A nanobody against a RelE/ParE family toxin

How does a small antibody domain hold a surface where greasy and charged groups sit side by side? That was the problem posed by this site on a bacterial type II toxin-antitoxin system RelE/ParE family toxin. Valines, alanines and a tyrosine lay among aspartates and arginines, spread over helices, strands and loops, and a binder had to cover the first kind while accommodating the second.

The target sequence: MWRVVDHPDAAVEYRRLDAREAVAVDNAIAKLALLGPSLPYPHSSAVRSAEKLRELRPRGGRSITRALYRQFGEVFVVGAYGPEAQHDRKGFAKACRDAELRLNQIEE

The starting nanobody: QVQLVESGGGLVQPGGSLRLSCAASGIIGVVLLMGWYRQAPGKQRELVARSLSPSSLEYADSVKGRFTISRDNDKSTVYLQMNSLKPEDTAVYYCNIRNYDSSIGLVKHSWGQGTQVTVSS

Co-folded model of the target and the binder:
């Protein structure tokens, strides 16, 4: 079983999610913890504009929320929570940039 | 290591009450969020109640007015008071905590192993 943790700034974003979206995210995190790097599409996908950043997709992508994460050894760190791209293109781009900045500060 | 142990589940008749407890140990740093979730057989886990702060509580619509989340200030224990129980409340109940772990500078997610609640006549 893989460990999944949040960057502190991502945890603030998580707290802003309404309850229904928060549960969807928690269920997606549980799948990531179970399957780790083997978590397949549609539950996870690479973020094309960002090196080593992955998009966690609650409800197989039907949720309006995404968690942006990266693997550090045996641990996954969520760097940001934000909207999915088709719902809010600018919000998704911001979430990806925020995740990269936060995650690049973490040393393995 | 954070460890969460739920207790207080059991068999109860419709209309009855139960008080669930979640005893937390090994917490380092600030608890940012705590909550109760439940999962019935064949269904997805759903939120029951969560505390975002002492003044910001959220409840599932199906339990509002019947369930109350609270915390023991003297101990790291989270409670769920469950009144007017219905057969539809039958599930395994889990507690969840997110805490800032100052030793690693990250926020950990912790789940208990669950306690069974069964409401049947």

Every structure and every change in binding described here was predicted by computation, and none was measured. Residues are numbered sequentially along each chain, without an antibody numbering scheme. At each step, a script made one mutation in the best nanobody so far, which we will call the reference.

We began in CDR3 with p.Leu106Val. The leucine rested against the toxin's strand residues Val5 and Val77. Predicted affinity fell sharply, and the variant could not be placed on the target with confidence. Valine is also hydrophobic, but it is shorter and branches near the backbone, so it probably could not reach that patch.

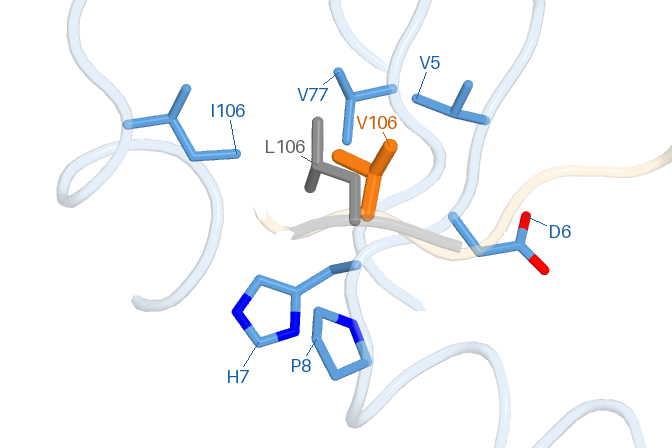
The p.Leu106Val variant laid onto the reference pose near target Val5 and Val77, with the old side chain gray, the new one orange and target residues blue. In every panel, a dashed line is a polar contact in that particular model; a bond that most other predictions lack is treated as absent in the text.

Next came p.Leu33Glu in CDR1, where the leucine lay against the toxin's Tyr14. This came out far behind in the prediction, with no dependable binding arrangement. A carboxylate is costly to strip of water, and it was likely a poor cover for an aromatic ring.

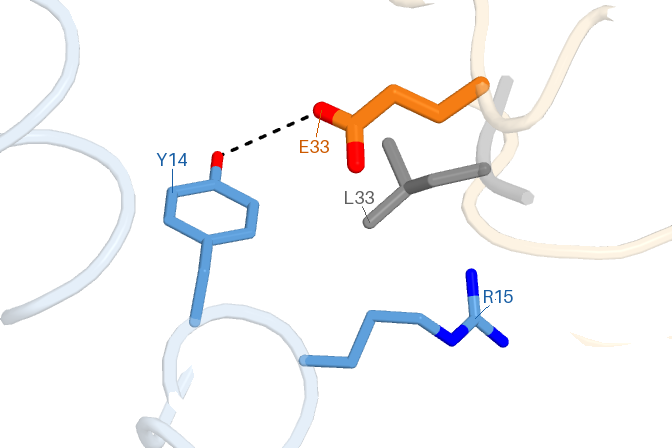
The p.Leu33Glu site with target Tyr14 and Arg15.

With p.His109Phe we returned to CDR3. The histidine touched the toxin's Val4, Val5, Asp6 and Ile29, and hydrogen-bonded to Asp6. Predicted affinity was essentially unchanged, so the reference stayed. Phenylalanine kept those neighbors without the hydrogen bond, while the nanobody's Leu47 lost contact with target Ala19. A ring's packing seemed able to make up for the missing bond.

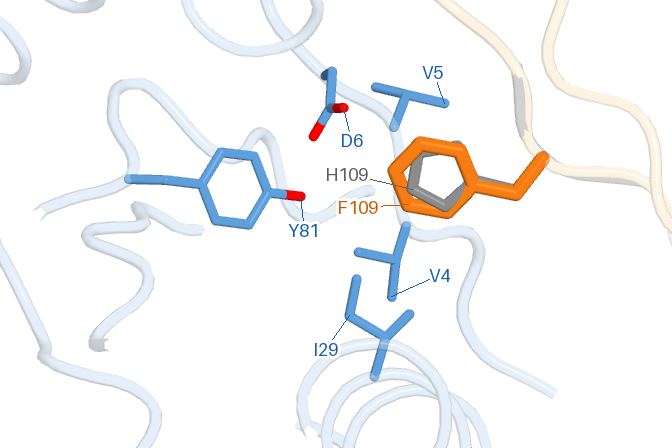
The p.His109Phe site with target Val4, Val5, Asp6 and Ile29.

The mutation p.Arg98Ser replaced a CDR3 arginine that formed salt bridges with the toxin's Asp6 and Asp26 and leaned on its Tyr14. The result was a steep fall in predicted affinity. No reliable complex emerged, and because serine gave up both charge and bulk, either loss could have been responsible.

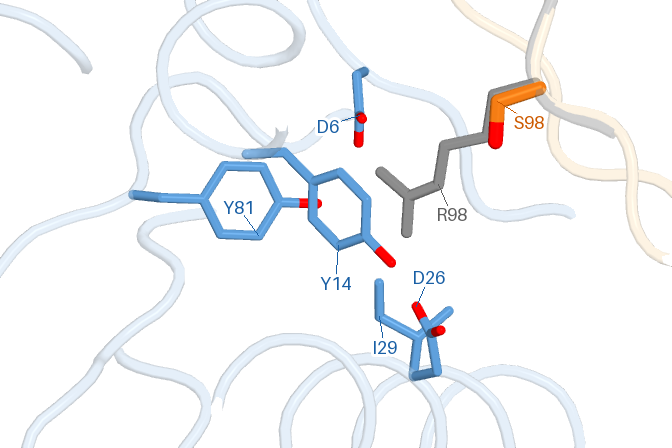
The p.Arg98Ser variant on the reference pose, near target Asp6, Tyr14 and Asp26.

Then p.His109Ser revisited the histidine lying along the toxin's Val4, Val5, Asp6 and Ile29. The variant came out well behind in the prediction, its position on the target uncertain. Serine can form hydrogen bonds but covers little surface. Taken with the phenylalanine result, this suggested that filling the space mattered more.

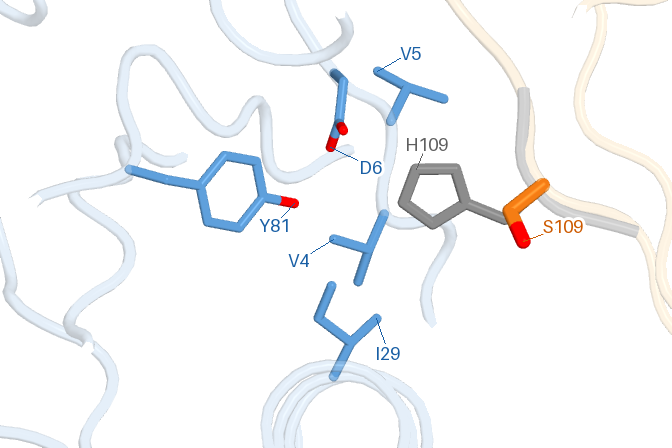
The p.His109Ser site with target Val4, Val5, Asp6 and Ile29.

In p.Arg98His, the arginine bridging target Asp6 and Asp26 and touching Tyr14 gave way to an imidazole. Predicted affinity rose, and this became the reference. His98 kept the Tyr14 contact without either salt bridge, and the nanobody's His109 drew away from target Val5 and Ile29. The salt bridges were thus dispensable in the model. Lost contacts do not explain a gain, though a compact, mostly neutral ring may have been easier to bury.

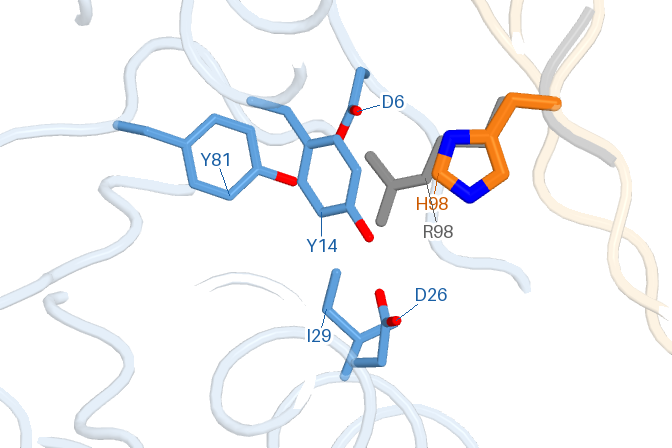
The p.Arg98His site with target Asp6, Tyr14 and Asp26.

From that design, p.His98Leu exchanged the ring beside the toxin's Tyr14 for an aliphatic group. It landed far behind in the prediction, and no trustworthy pose was found. Hydrophobic bulk apparently did not suffice. Arginine and histidine both offer a flat, polar, nitrogen-containing group, which serine and leucine lack.

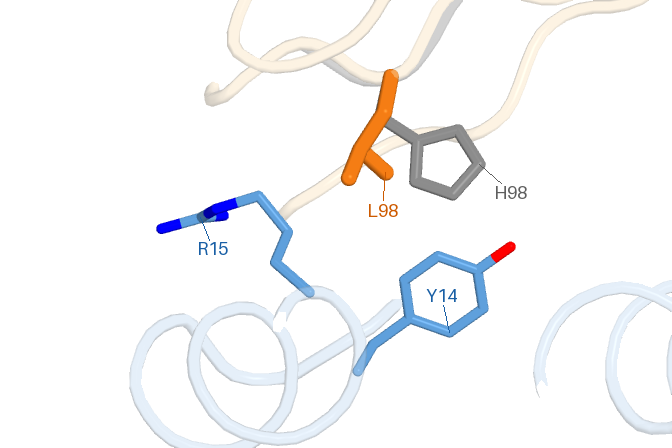
The p.His98Leu variant on the reference pose, near target Tyr14 and Arg15.

The next step, p.Leu106Glu, concerned the leucine covering target Val5 and Val77. Predicted affinity dropped heavily, and the docking became uncertain. Glutamate has length, but it would bring a charge onto nonpolar side chains. This position seemed to need both reach and hydrophobicity.

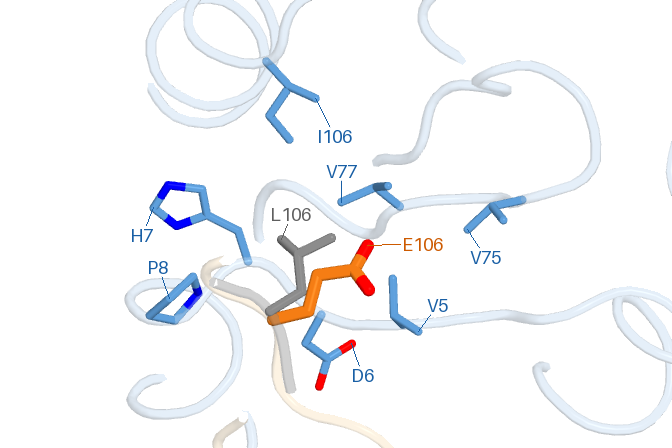
The p.Leu106Glu variant on the reference pose, near target Val5 and Val77.

In CDR2, p.Arg50Ala shortened an arginine that hydrogen-bonded to the backbone of the toxin's Leu17. The alanine variant trailed by a wide margin in the prediction and had no convincing pose. A methyl group can neither reach that loop nor donate a hydrogen bond, so an anchor was probably lost.

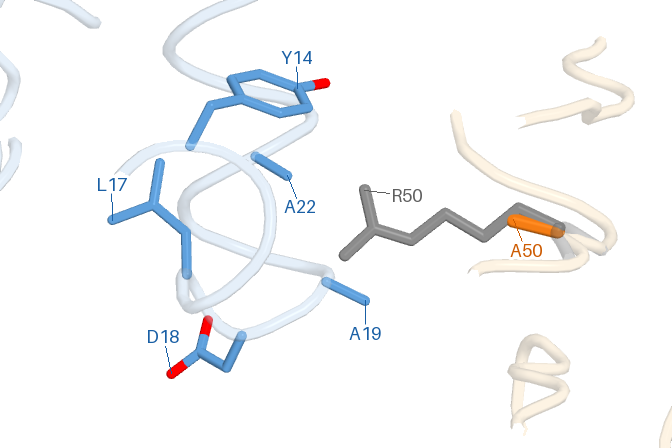
The p.Arg50Ala variant on the reference pose, near target Leu17, Asp18 and Ala19.

We then came to p.His109Asn. In the current reference, the histidine touched target Asp6 and hydrogen-bonded to it. Predicted affinity fell a long way, leaving the binding mode unresolved. Asparagine can mimic some of histidine's hydrogen bonding, so the result again pointed toward the ring.

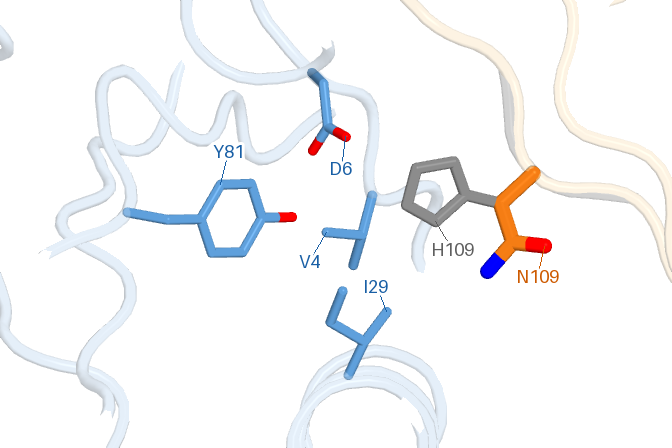
The p.His109Asn variant on the reference pose, near target Val4, Asp6 and Ile29.

Elsewhere in CDR3, p.Tyr100Arg replaced a tyrosine that sat against the toxin's Pro8. This came out far behind in the prediction, without a credible complex. Aromatic faces pair well with proline rings, and a flexible, charged arginine presumably could not supply that fit, even with aspartates nearby.

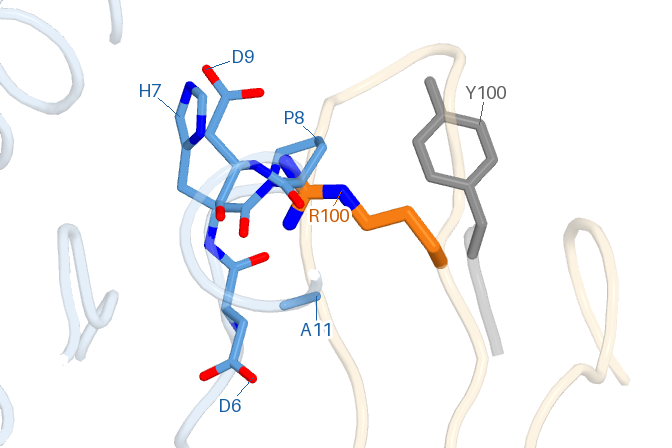
The p.Tyr100Arg variant on the reference pose, near target Asp6, Pro8 and Asp9.

The mutation p.Val107Asp involved a CDR3 residue with two roles. Its backbone hydrogen-bonded to the backbone of target Asp6, and it nestled against Asp6 and Ala11. A large fall in predicted affinity followed, with no secure placement. Aspartate retains the backbone atoms, but its charge would lie near Asp6 and likely disturbed the pairing.

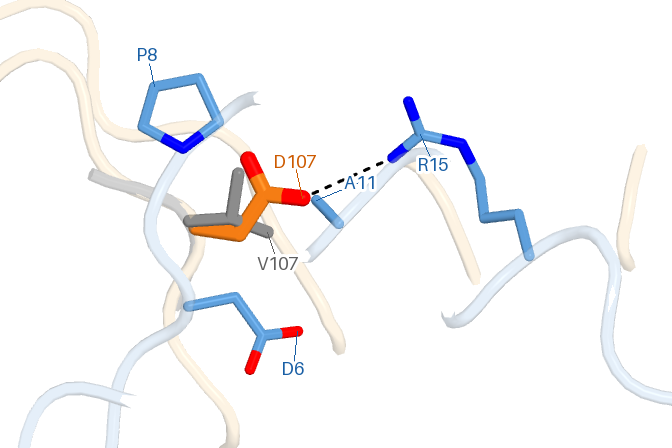
The p.Val107Asp site with target Asp6, Pro8 and Ala11.

With p.Gly105Tyr, a CDR3 glycine that only grazed the toxin's Pro8 acquired a large side chain. The variant came out level in the prediction and was not kept. Tyrosine also just brushed Pro8, suggesting that the added bulk pointed away from the target.

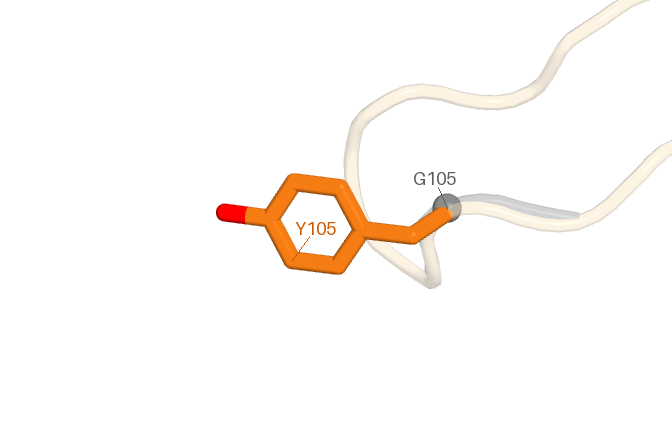
The p.Gly105Tyr site, with no target residue close enough to be drawn.

Back in CDR1, p.Leu33Phe put an aromatic ring in place of the leucine against target Tyr14. Predicted affinity fell markedly. Yet phenylalanine touched Ala11 and Arg15 on the toxin as well as Tyr14. The contacts did not explain the loss, and they showed that touching more of the target need not help.

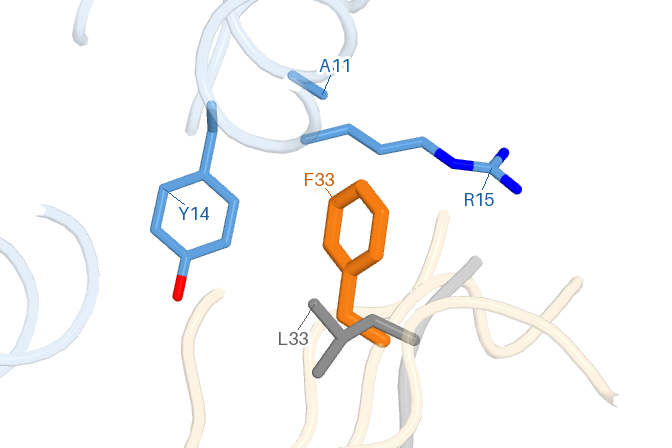
The p.Leu33Phe site with target Ala11, Tyr14 and Arg15.

Next, p.Gly105Leu returned to the glycine at the fringe of target Pro8. Predicted affinity hardly moved, and glycine stayed. Leucine made only the same glancing contact, so it apparently found no surface to bury.

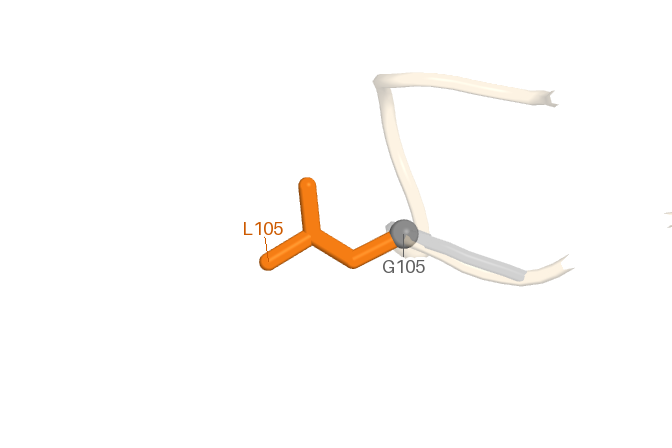
The p.Gly105Leu site, with no target residue near enough to show.

That glycine, skimming the toxin's Pro8, was changed again in p.Gly105Pro. The variant came out a long way behind in the prediction and could not be docked reliably. Since tyrosine and leucine were tolerated, size was an unlikely cause. Proline restricts the backbone and removes its amide hydrogen, which may have distorted the stretch carrying the nanobody's Leu106 and Val107.

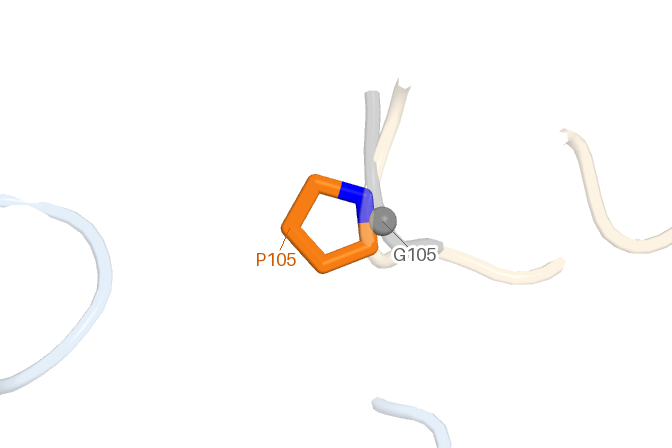
The p.Gly105Pro site, with no target residue within drawing range.

We then met p.His109Ser in the His98 background, where His109 touched and hydrogen-bonded to target Asp6. Predicted affinity fell steeply, and the pose was again uncertain. Serine seemed too small here whether arginine or histidine occupied position 98.

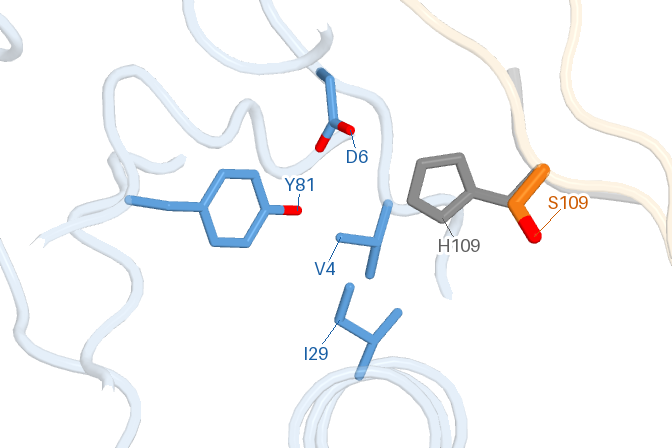
The p.His109Ser variant on the reference pose, near target Val4, Asp6 and Ile29.

In CDR2, p.Leu52Lys altered a leucine that by now made only faint contact with the toxin's Arg15. The lysine came out ahead in the prediction and joined His98 in the reference. It lay against Arg15 and hydrogen-bonded to that residue's backbone. Although both side chains are positive, a long, flexible lysine can reach a backbone carbonyl while avoiding the other charge, which plausibly accounted for the gain.

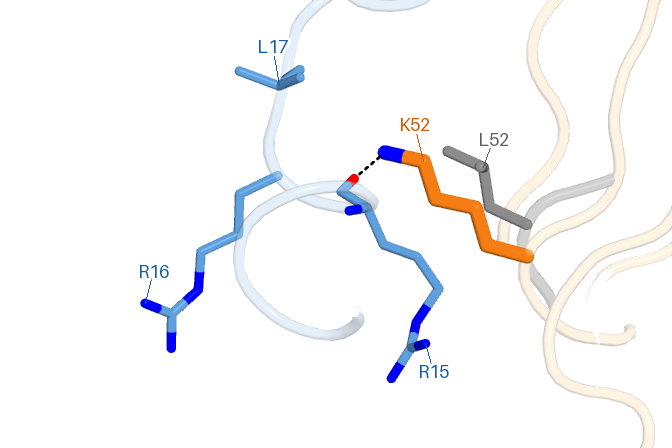
The p.Leu52Lys site with target Arg15, Arg16 and Leu17.

On that background came p.Leu33Tyr, at a leucine now touching both Tyr14 and Arg15 of the toxin. Predicted affinity rose, and the mutation was carried forward. Tyrosine kept both partners, while the nanobody's Leu32 lost contact with Arg15. A ring with a polar tip might suit this partly polar surface better than phenylalanine or a charged glutamate. However, no hydrogen bond from the hydroxyl appeared, and phenylalanine had been tried before Lys52 was present, so the difference could not be assigned to the hydroxyl alone.

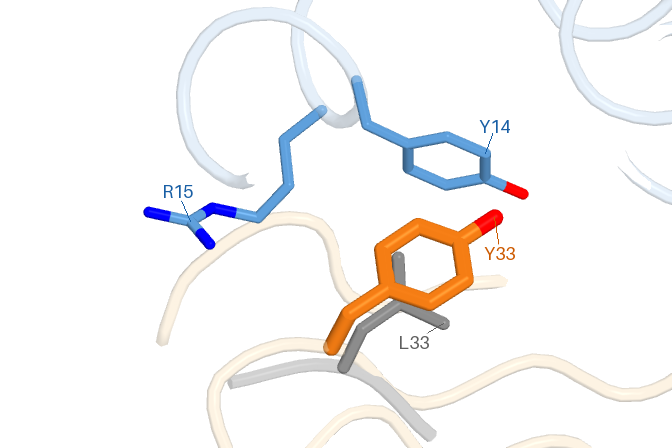
The p.Leu33Tyr site with target Tyr14 and Arg15.

The best design overall was therefore p.Leu33Tyr + p.Leu52Lys + p.Arg98His. It came out far ahead of the starting nanobody in the prediction, with a confidently modelled interface. In that complex, Lys52 still lay against target Arg15, although its hydrogen bond was no longer seen.

The final sequence: QVQLVESGGGLVQPGGSLRLSCAASGIIGVVLYMGWYRQAPGKQRELVARSKSPSSLEYADSVKGRFTISRDNDKSTVYLQMNSLKPEDTAVYYCNIHNYDSSIGLVKHSWGQGTQVTVSS

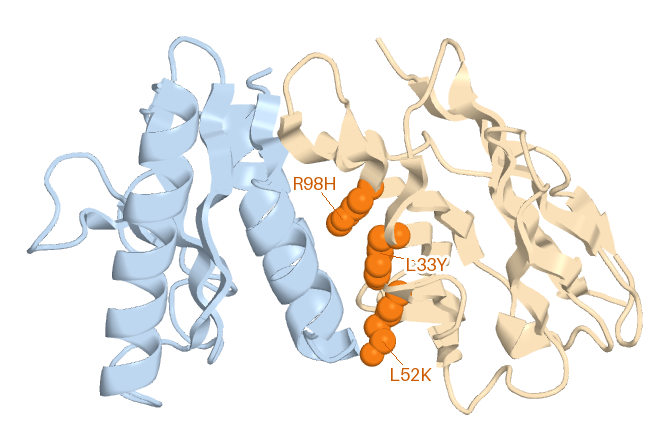
The whole final complex, with the target pale blue, the nanobody pale orange and the side chains changed by p.Leu33Tyr + p.Leu52Lys + p.Arg98His as orange spheres.

So what did this target want from a binder? Around the toxin's early strand, the predictions favored close packing by CDR3: leucine at 106 over Val5 and Val77, tyrosine at 100 against Pro8, a ring at 109 beside Asp6, and nonpolar valine at 107, its backbone paired with that of Asp6. Around the toxin's Tyr14, Arg15 and Leu17, they favored histidine at 98, tyrosine at 33, and long hydrogen-bond donors, arginine at 50 and lysine at 52. The framework residues Tyr37, Leu47 and Trp111 also met the target, at Val23, Ala19 and Asp26 respectively, but were never varied.

The predictions argued against acidic side chains at binder positions 33, 106 and 107, phenylalanine at 33 in the background tested, serine or leucine at 98, and arginine at 100. They also disfavored trimming 50, 106 or 109. Position 105 accepted bulk without benefit but did not accept proline. Overall, they favored well-fitted rings and hydrophobic contacts, supported by hydrogen bonds to the target's backbone, over salt bridges to its aspartates.